# Fitting a nanobody to an Smr domain-containing protein

Let's begin with the surface that the binder covers. Our target is an Smr domain-containing protein from a Poribacteria bacterium, and the site is a patch of beta strands bordered by loops. The strands offer hydrophobic side chains and an aspartate, one loop carries a tryptophan, and the chain ends in an acidic tail. The binder is a nanobody, the variable domain of a heavy-chain antibody. All the structures and binding outcomes we discuss are computer predictions, not measurements.

Here is the target: MKVLDLHGVRHKEVSGLVENLIHSSKEPIFKIIVGNSNRMLELVSEVLVKHSFKYDYENWSNMGAIVAYKDIE

And here is the starting nanobody: DVQLVESGGGLVQAGGSLRLSCAASGFTGSIAYSYWGRQAPGKGREWVSGISGSSGYTAYASSVKGRFTISRDNAKNTLYLQMNNLKPEDTALYYCVKLVRVLNPSTGPYALIEYWGQGTQVTVSS

The two are predicted to dock like this:
Amino acid sequence: MKVLDLHGVRHKEVSGLVENLIHSSKEPIFKIIVGNSNRMLELVSEVLVKHSFKYDYENWSNMGAIVAYKDIE
Amino acid sequence: DVQLVESGGGLVQAGGSLRLSCAASGFTGSIAYSYWGRQAPGKGREWVSGISGSSGYTAYASSVKGRFTISRDNAKNTLYLQMNNLKPEDTALYYCVKLVRVLNPSTGPYALIEYWGQGTQVTVSS
Repeated sequence: MKVLDLHGVRHKEVSGLVENLIHSSKEPIFKIIVGNSNRMLELVSEVLVKHSFKYDYENWSNMGAIVAYKDIE
Repeated sequence: DVQLVESGGGLVQAGGSLRLSCAASGFTGSIAYSYWGRQAPGKGREWVSGISGSSGYTAYASSVKGRFTISRDNAKNTLYLQMNNLKPEDTALYYCVKLVRVLNPSTGPYALIEYWGQGTQVTVSS
């Protein structure tokens, strides 16, 4: 599973990095490390929803990461 | 107790076919995503094919597209991989993974809990 780590990434660069991940990935499932920033998650989720990706937290004890997967409905 | 049990592996000649199954039991959430991966001797894990839990959207690695078909039977909680025109480079341990969307009843957030099978060996002779 491919991982995109957004630690230290400026908010203005986030959407482009997520777009690049989606277009370059060989697989329609990946992990994104967003940290505990609600703003970061908002920016990431906007791009994911645009491309028909769903997401949830990787686990209950680490809400700094999400898993995203493509689902067209 | 969640269990994923793969079956259907074996030894087959190049050009042959196999059908893998992954039976799941014991989970309480909804399946968000399921996929097959493989690991050849001395190599890293490779994603092979996946299917989404809601729409049934399917995707394939380029190395298997046109030869492999993923499917599921939701009534039986079983994931399948039909493998046709097998090649020696398809030799690997094939494993299934299910992402189950589970609500934490105490704290509230959903999470995608990852469950793995033990794998089933596929060996393709030249």

Residues are numbered sequentially along each chain, with no antibody numbering scheme. At the start, the nanobody's first binding loop, CDR1, rests against target Ile29 and Tyr69. CDR2 meets target Pro28 and the tail around Asp71. CDR3 reaches across target Asp56 to the loop bearing Trp60. We take one substitution at a time and compare each design with the running best.

## CDR3 along the strands and the tryptophan loop

Our first design, L112Y, is predicted to diminish binding sharply. Binder Leu112 lies against target Asp56, Val67 and Tyr69, and its backbone hydrogen-bonds to that of target Tyr57. With tyrosine, the binder cannot be placed reliably, so we have no new contacts to inspect. Perhaps a long, rigid ring does not fit where leucine does.

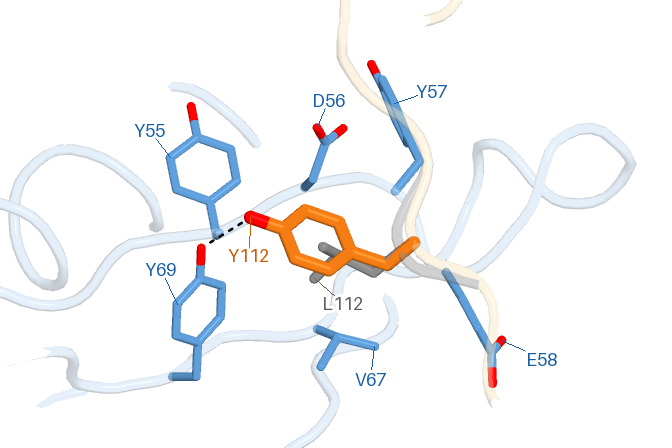
L112Y is shown with the old side chain in gray, the new one in orange, and target residues including Asp56, Tyr57, Val67 and Tyr69 in blue. The close-ups each come from a single predicted structure, whose polar contacts are dashed; the text goes by what most predictions agree on, which may be fewer bonds.

The next design, P109R, is predicted to boost binding. The proline touches target Tyr57 and Met63. Arginine keeps the Met63 contact and hydrogen-bonds to target Trp60 through both its backbone and its side chain, while binder Arg101 loses some close contact with target Asp56. Unlike proline, arginine has a backbone NH and a flexible polar side chain, which may help it engage this loop. This design becomes the running best.

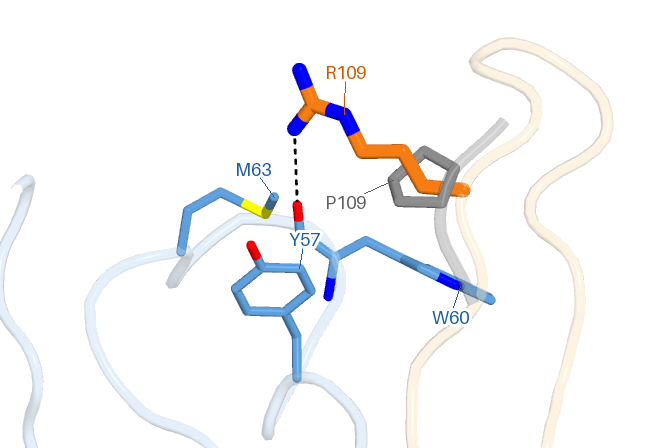
P109R is shown with target Tyr57, Trp60 and Met63.

## CDR2 at the tail and target Pro28

With S55T, we expect greatly diminished binding. Binder Ser55 hydrogen-bonds to target Asp71 through its backbone and hydroxyl, and also to the backbone of target Ile72. Threonine instead leans on Asp71 and bonds to its backbone, and binder Ser54 switches from a backbone bond with Asp71 to a side-chain bond. An extra methyl group seems enough to disturb a closely fitted polar network.

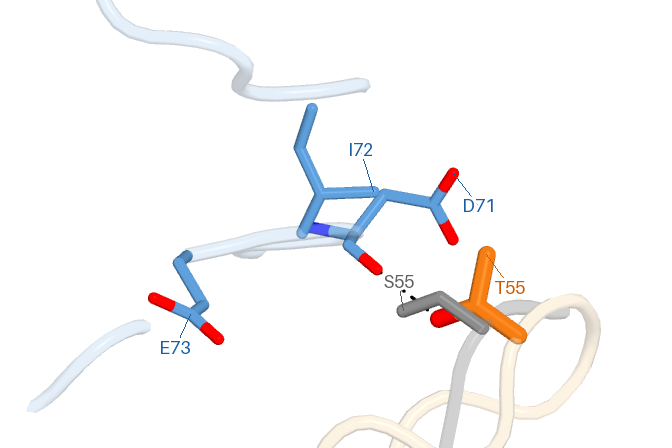
S55T appears beside target Asp71, Ile72 and Glu73.

A59N is also predicted to diminish binding, though less severely. Both alanine and asparagine touch target Pro28, but with asparagine, binder Ser54 and Ser55 lose their backbone hydrogen bonds to target Asp71. A larger, polar group against the nonpolar proline ring may nudge CDR2 out of position.

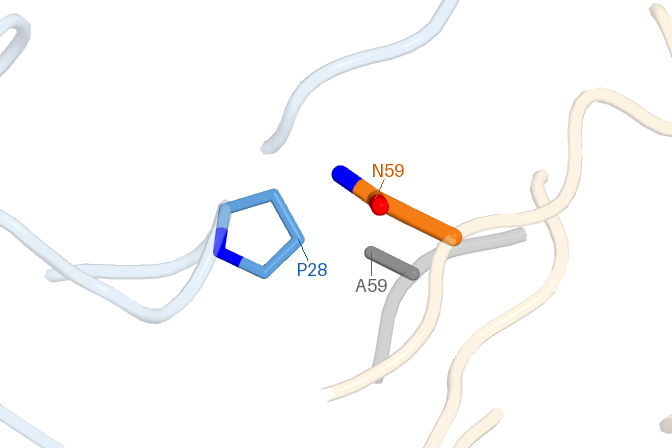
A59N is drawn next to target Pro28.

## CDR3 near target Trp60 and Asp56

Now take V102A, for which the prediction is a boost in binding. The valine rests its side chain on target Trp60 and hydrogen-bonds to it through the backbone. Alanine keeps only the hydrogen bond. Binder Ile113 now touches Trp60, while the side chain of binder Arg109 loses its bond to the Trp60 backbone. The smaller residue may let CDR3 settle more comfortably around the ring. The running best now carries P109R+V102A.

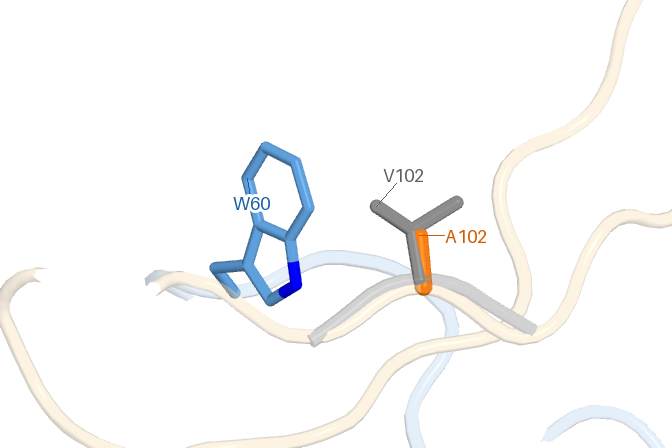
V102A is shown with target Trp60.

R101P diminishes predicted binding by a wide margin. Binder Arg101 forms a salt bridge with target Asp56, whereas proline makes no lasting contact with the target. Losing the charge pair is a likely cause, and proline may also constrain the loop. New contacts elsewhere, such as binder Ala102 against target Trp60, do not compensate.

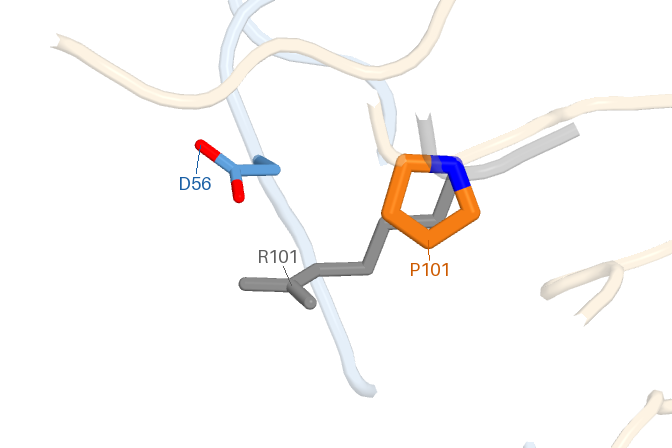
R101P appears with target Asp56.

L103Y is predicted to leave binding essentially unchanged. Leucine and tyrosine each only graze target Trp60, so this side chain probably contributes little to the interface. The running best keeps its leucine.

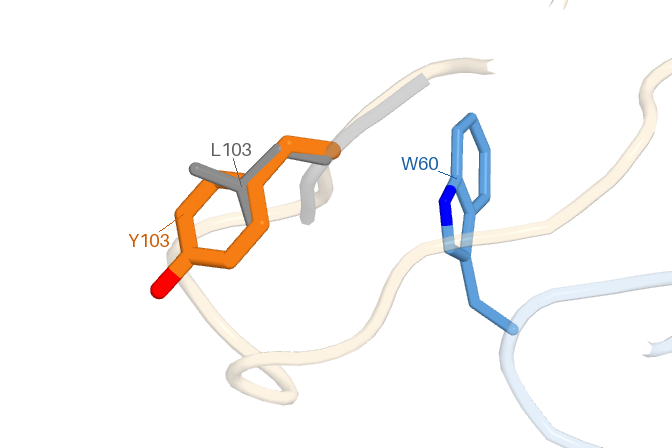
L103Y is drawn near target Trp60.

## Small side chains across the binding loops

For S52R, binding is predicted to diminish steeply. Binder Ser52 sits against target Asp71 and hydrogen-bonds to it. You might expect arginine to suit an acidic tail, but this design yields no trustworthy arrangement of the complex. A plausible reading is that the position has too little room for arginine, whatever its charge.

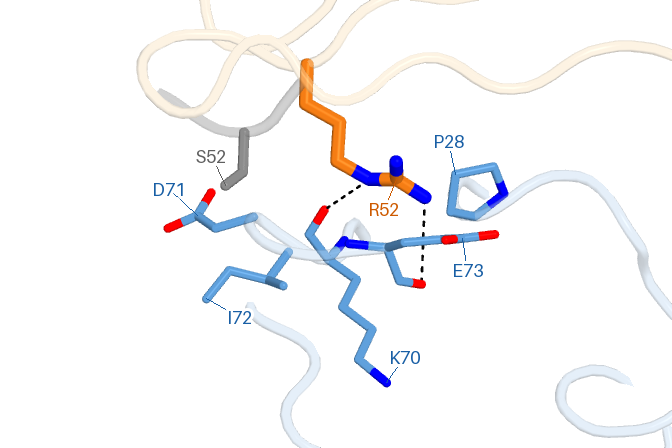
S52R is shown with target Pro28 and the stretch from Lys70 to Glu73.

A111S is expected to diminish binding. The alanine nestles against target Asn59 and Trp60. Serine keeps the Asn59 contact and bonds to its backbone, and binder Leu112 and Ile113 also engage Asn59. But serine no longer touches Trp60, and binder Ala102 and Arg109 lose their backbone bonds to it. The new interactions apparently count for less than the original hold on the tryptophan.

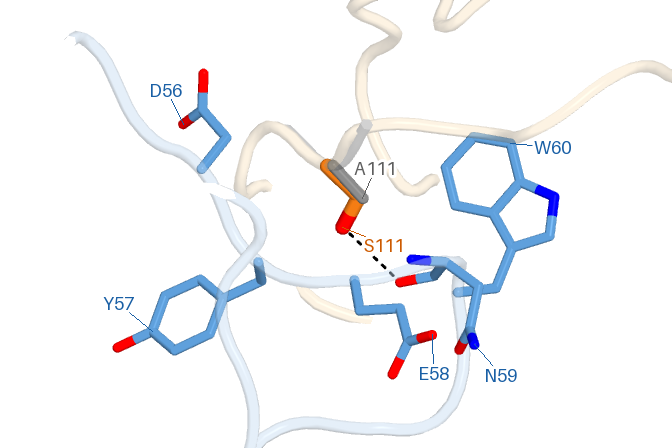
A111S appears alongside target residues Asp56 through Trp60.

In CDR1, A32M is predicted to diminish binding greatly. Binder Ala32 touches target Tyr69, and methionine reaches target Ile72 as well. Around it, however, binder Tyr33 trades target Tyr69 for Ile72, binder Tyr35 trades target Ile29 for Met1, and binder Ser52 loses its hydrogen bond to target Asp71. The long side chain seems to dislodge its neighbors from the strands.

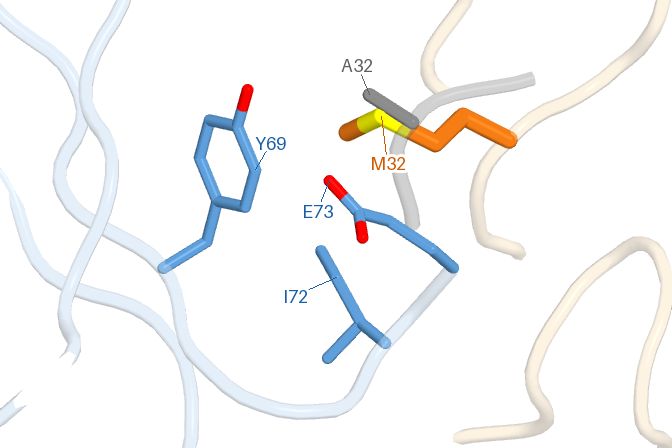
A32M is shown with target Tyr69, Ile72 and Glu73.

S52T, too, strongly diminishes modelled binding. Where serine engages target Asp71, threonine touches target Pro28 and Lys70 and bonds to the Lys70 backbone. Again, binder Tyr33 and Tyr35 lose their contacts with target Tyr69 and Ile29. Together with S52R, this suggests that the position needs serine's small size, since keeping a hydroxyl is not enough.

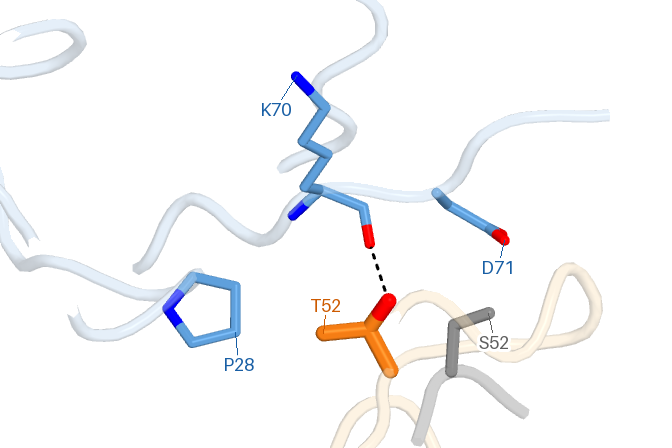
S52T is drawn with target Pro28, Lys70 and Asp71.

## Side chains facing the tryptophan, tail and strands

For N104P, the prediction is much diminished binding. Both asparagine and proline lie against target Trp60. With proline, though, binder Ala102 touches Trp60 without its backbone hydrogen bond, and binder Leu99 leaves target Ile29. A new bond from binder Arg101 to target Tyr69 does not make up the difference. Proline's restricted backbone may reshape CDR3.

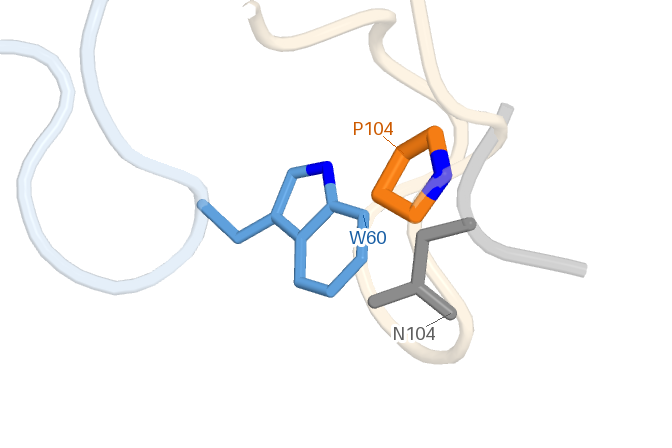
N104P appears beside target Trp60.

Y57E is predicted to diminish binding. The binder's Tyr57 lies against target Lys70 and Ile72, and glutamate retains only Ile72, forming no salt bridge with the lysine. Binder Ser55 also loses its bond to the Ile72 backbone. The broad aromatic ring probably supports the tail better than a carboxylate, which the nearby acidic residues may repel.

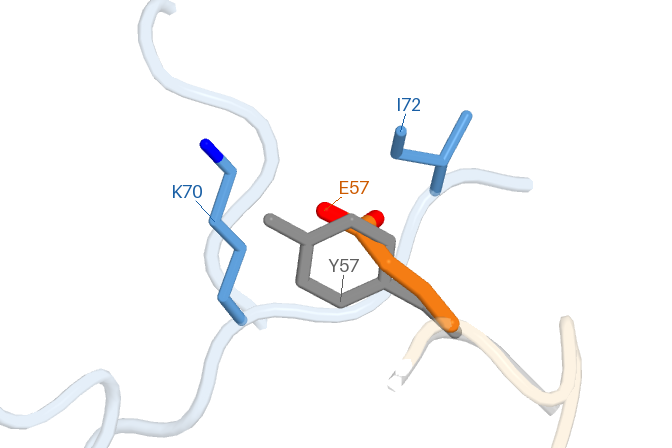
Y57E is shown with target Lys70 and Ile72.

With A32V, computed binding diminishes sharply. Valine touches target Tyr69 just as alanine does, and the changes turn up in CDR2. There, binder Ser55 loses its original hydrogen bonds to target Asp71 and Ile72, and binder Ser52, Ser54 and Ser55 form different ones to Asp71. As with methionine, added bulk at position 32 appears to disturb the fit elsewhere.

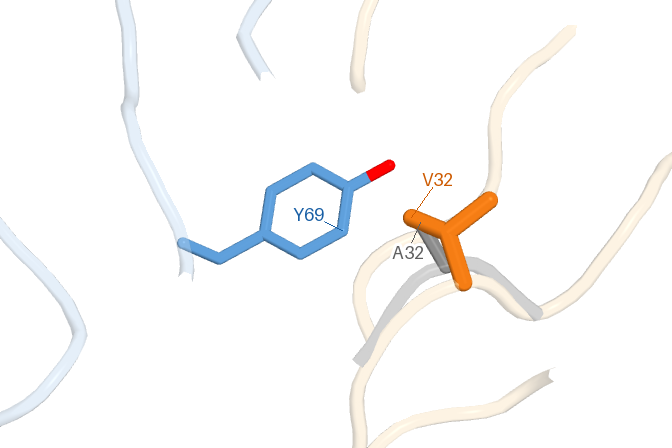
A32V is drawn next to target Tyr69.

R101M is predicted to diminish binding severely. Methionine is long and flexible like arginine, but it cannot form the salt bridge with target Asp56. No dependable pose emerges, so we cannot say what contacts it makes. Still, since both proline and methionine fare poorly here, the missing charge is the simplest shared explanation.

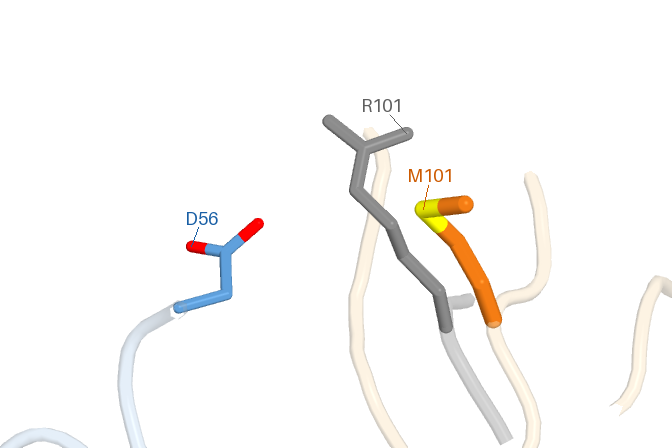
R101M is laid onto the earlier design's pose, beside target Asp56.

Greatly diminished binding is also the prediction for S55W. Tryptophan rests against target Ile72 but makes none of serine's hydrogen bonds to Asp71 and Ile72. As with threonine, a larger side chain seems a poor exchange for serine's polar fit to the tail.

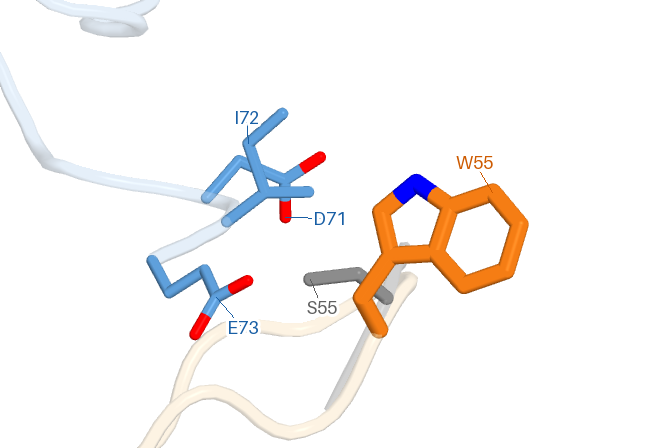
S55W appears with target Asp71, Ile72 and Glu73.

N104M is expected to diminish binding. Methionine preserves asparagine's contact with target Trp60, but binder Arg109 loses its backbone hydrogen bond to that residue. Both replacements at position 104 thus cost a backbone bond to Trp60 elsewhere in CDR3. Asparagine may help shape the loop, although the contacts do not show how.

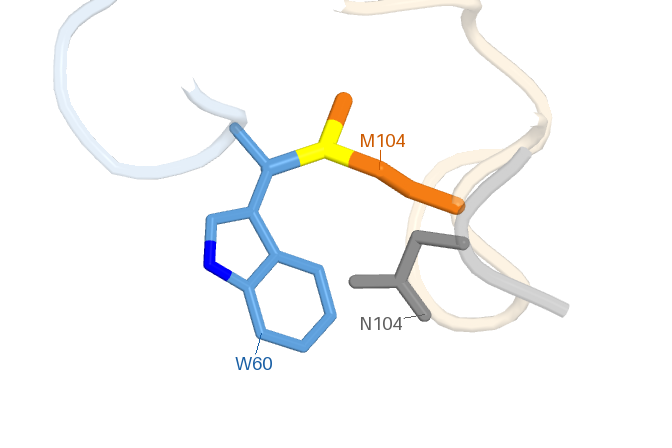
N104M is shown with target Trp60.

## The interface as a whole

The best design overall is P109R+V102A. It is predicted to bind better than the starting nanobody, and its interface is modelled with moderate confidence.

Here is its sequence: DVQLVESGGGLVQAGGSLRLSCAASGFTGSIAYSYWGRQAPGKGREWVSGISGSSGYTAYASSVKGRFTISRDNAKNTLYLQMNNLKPEDTALYYCVKLVRALNPSTGRYALIEYWGQGTQVTVSS

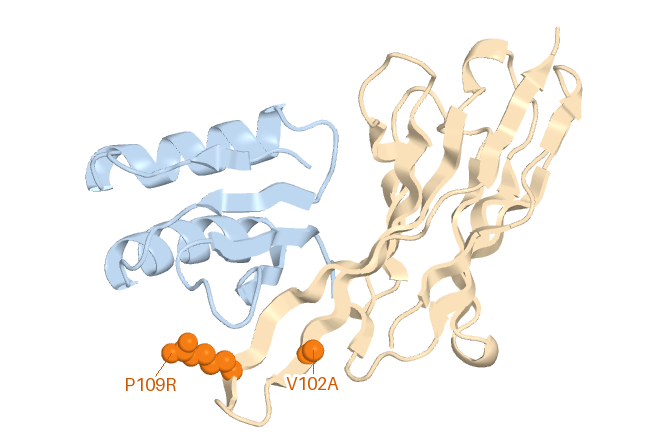
The whole final complex is shown with the target in pale blue, the binder in pale orange, and the side chains changed by P109R+V102A as orange spheres.

So what does this target want from a binder? Around target Trp60, the predictions favor a CDR3 that offers backbone hydrogen bonds, with arginine at binder position 109, alanines at 102 and 111, and asparagine at 104. Position 103 accepts either leucine or tyrosine.

Over the strands, they favor a positive charge from binder Arg101 opposite target Asp56, and the aliphatic binder Leu112 against target Val67 and Tyr69. Binder position 32 does best as a small alanine, with its neighbors Tyr33 and Tyr35 covering target Ile29. At the tail, the preference is for serines at binder positions 52 and 55 to hydrogen-bond with target Asp71, supported by an aromatic ring at 57 and an alanine at 59.

The predictions argue against extra bulk at binder positions 32, 52, 55 and 112, proline at 101 or 104, and polar replacements for the alanines at 59 and 111. Be wary of any new contact that comes at the expense of the salt bridge to target Asp56 or the binder's backbone hydrogen bonds to Trp60 and Asp71.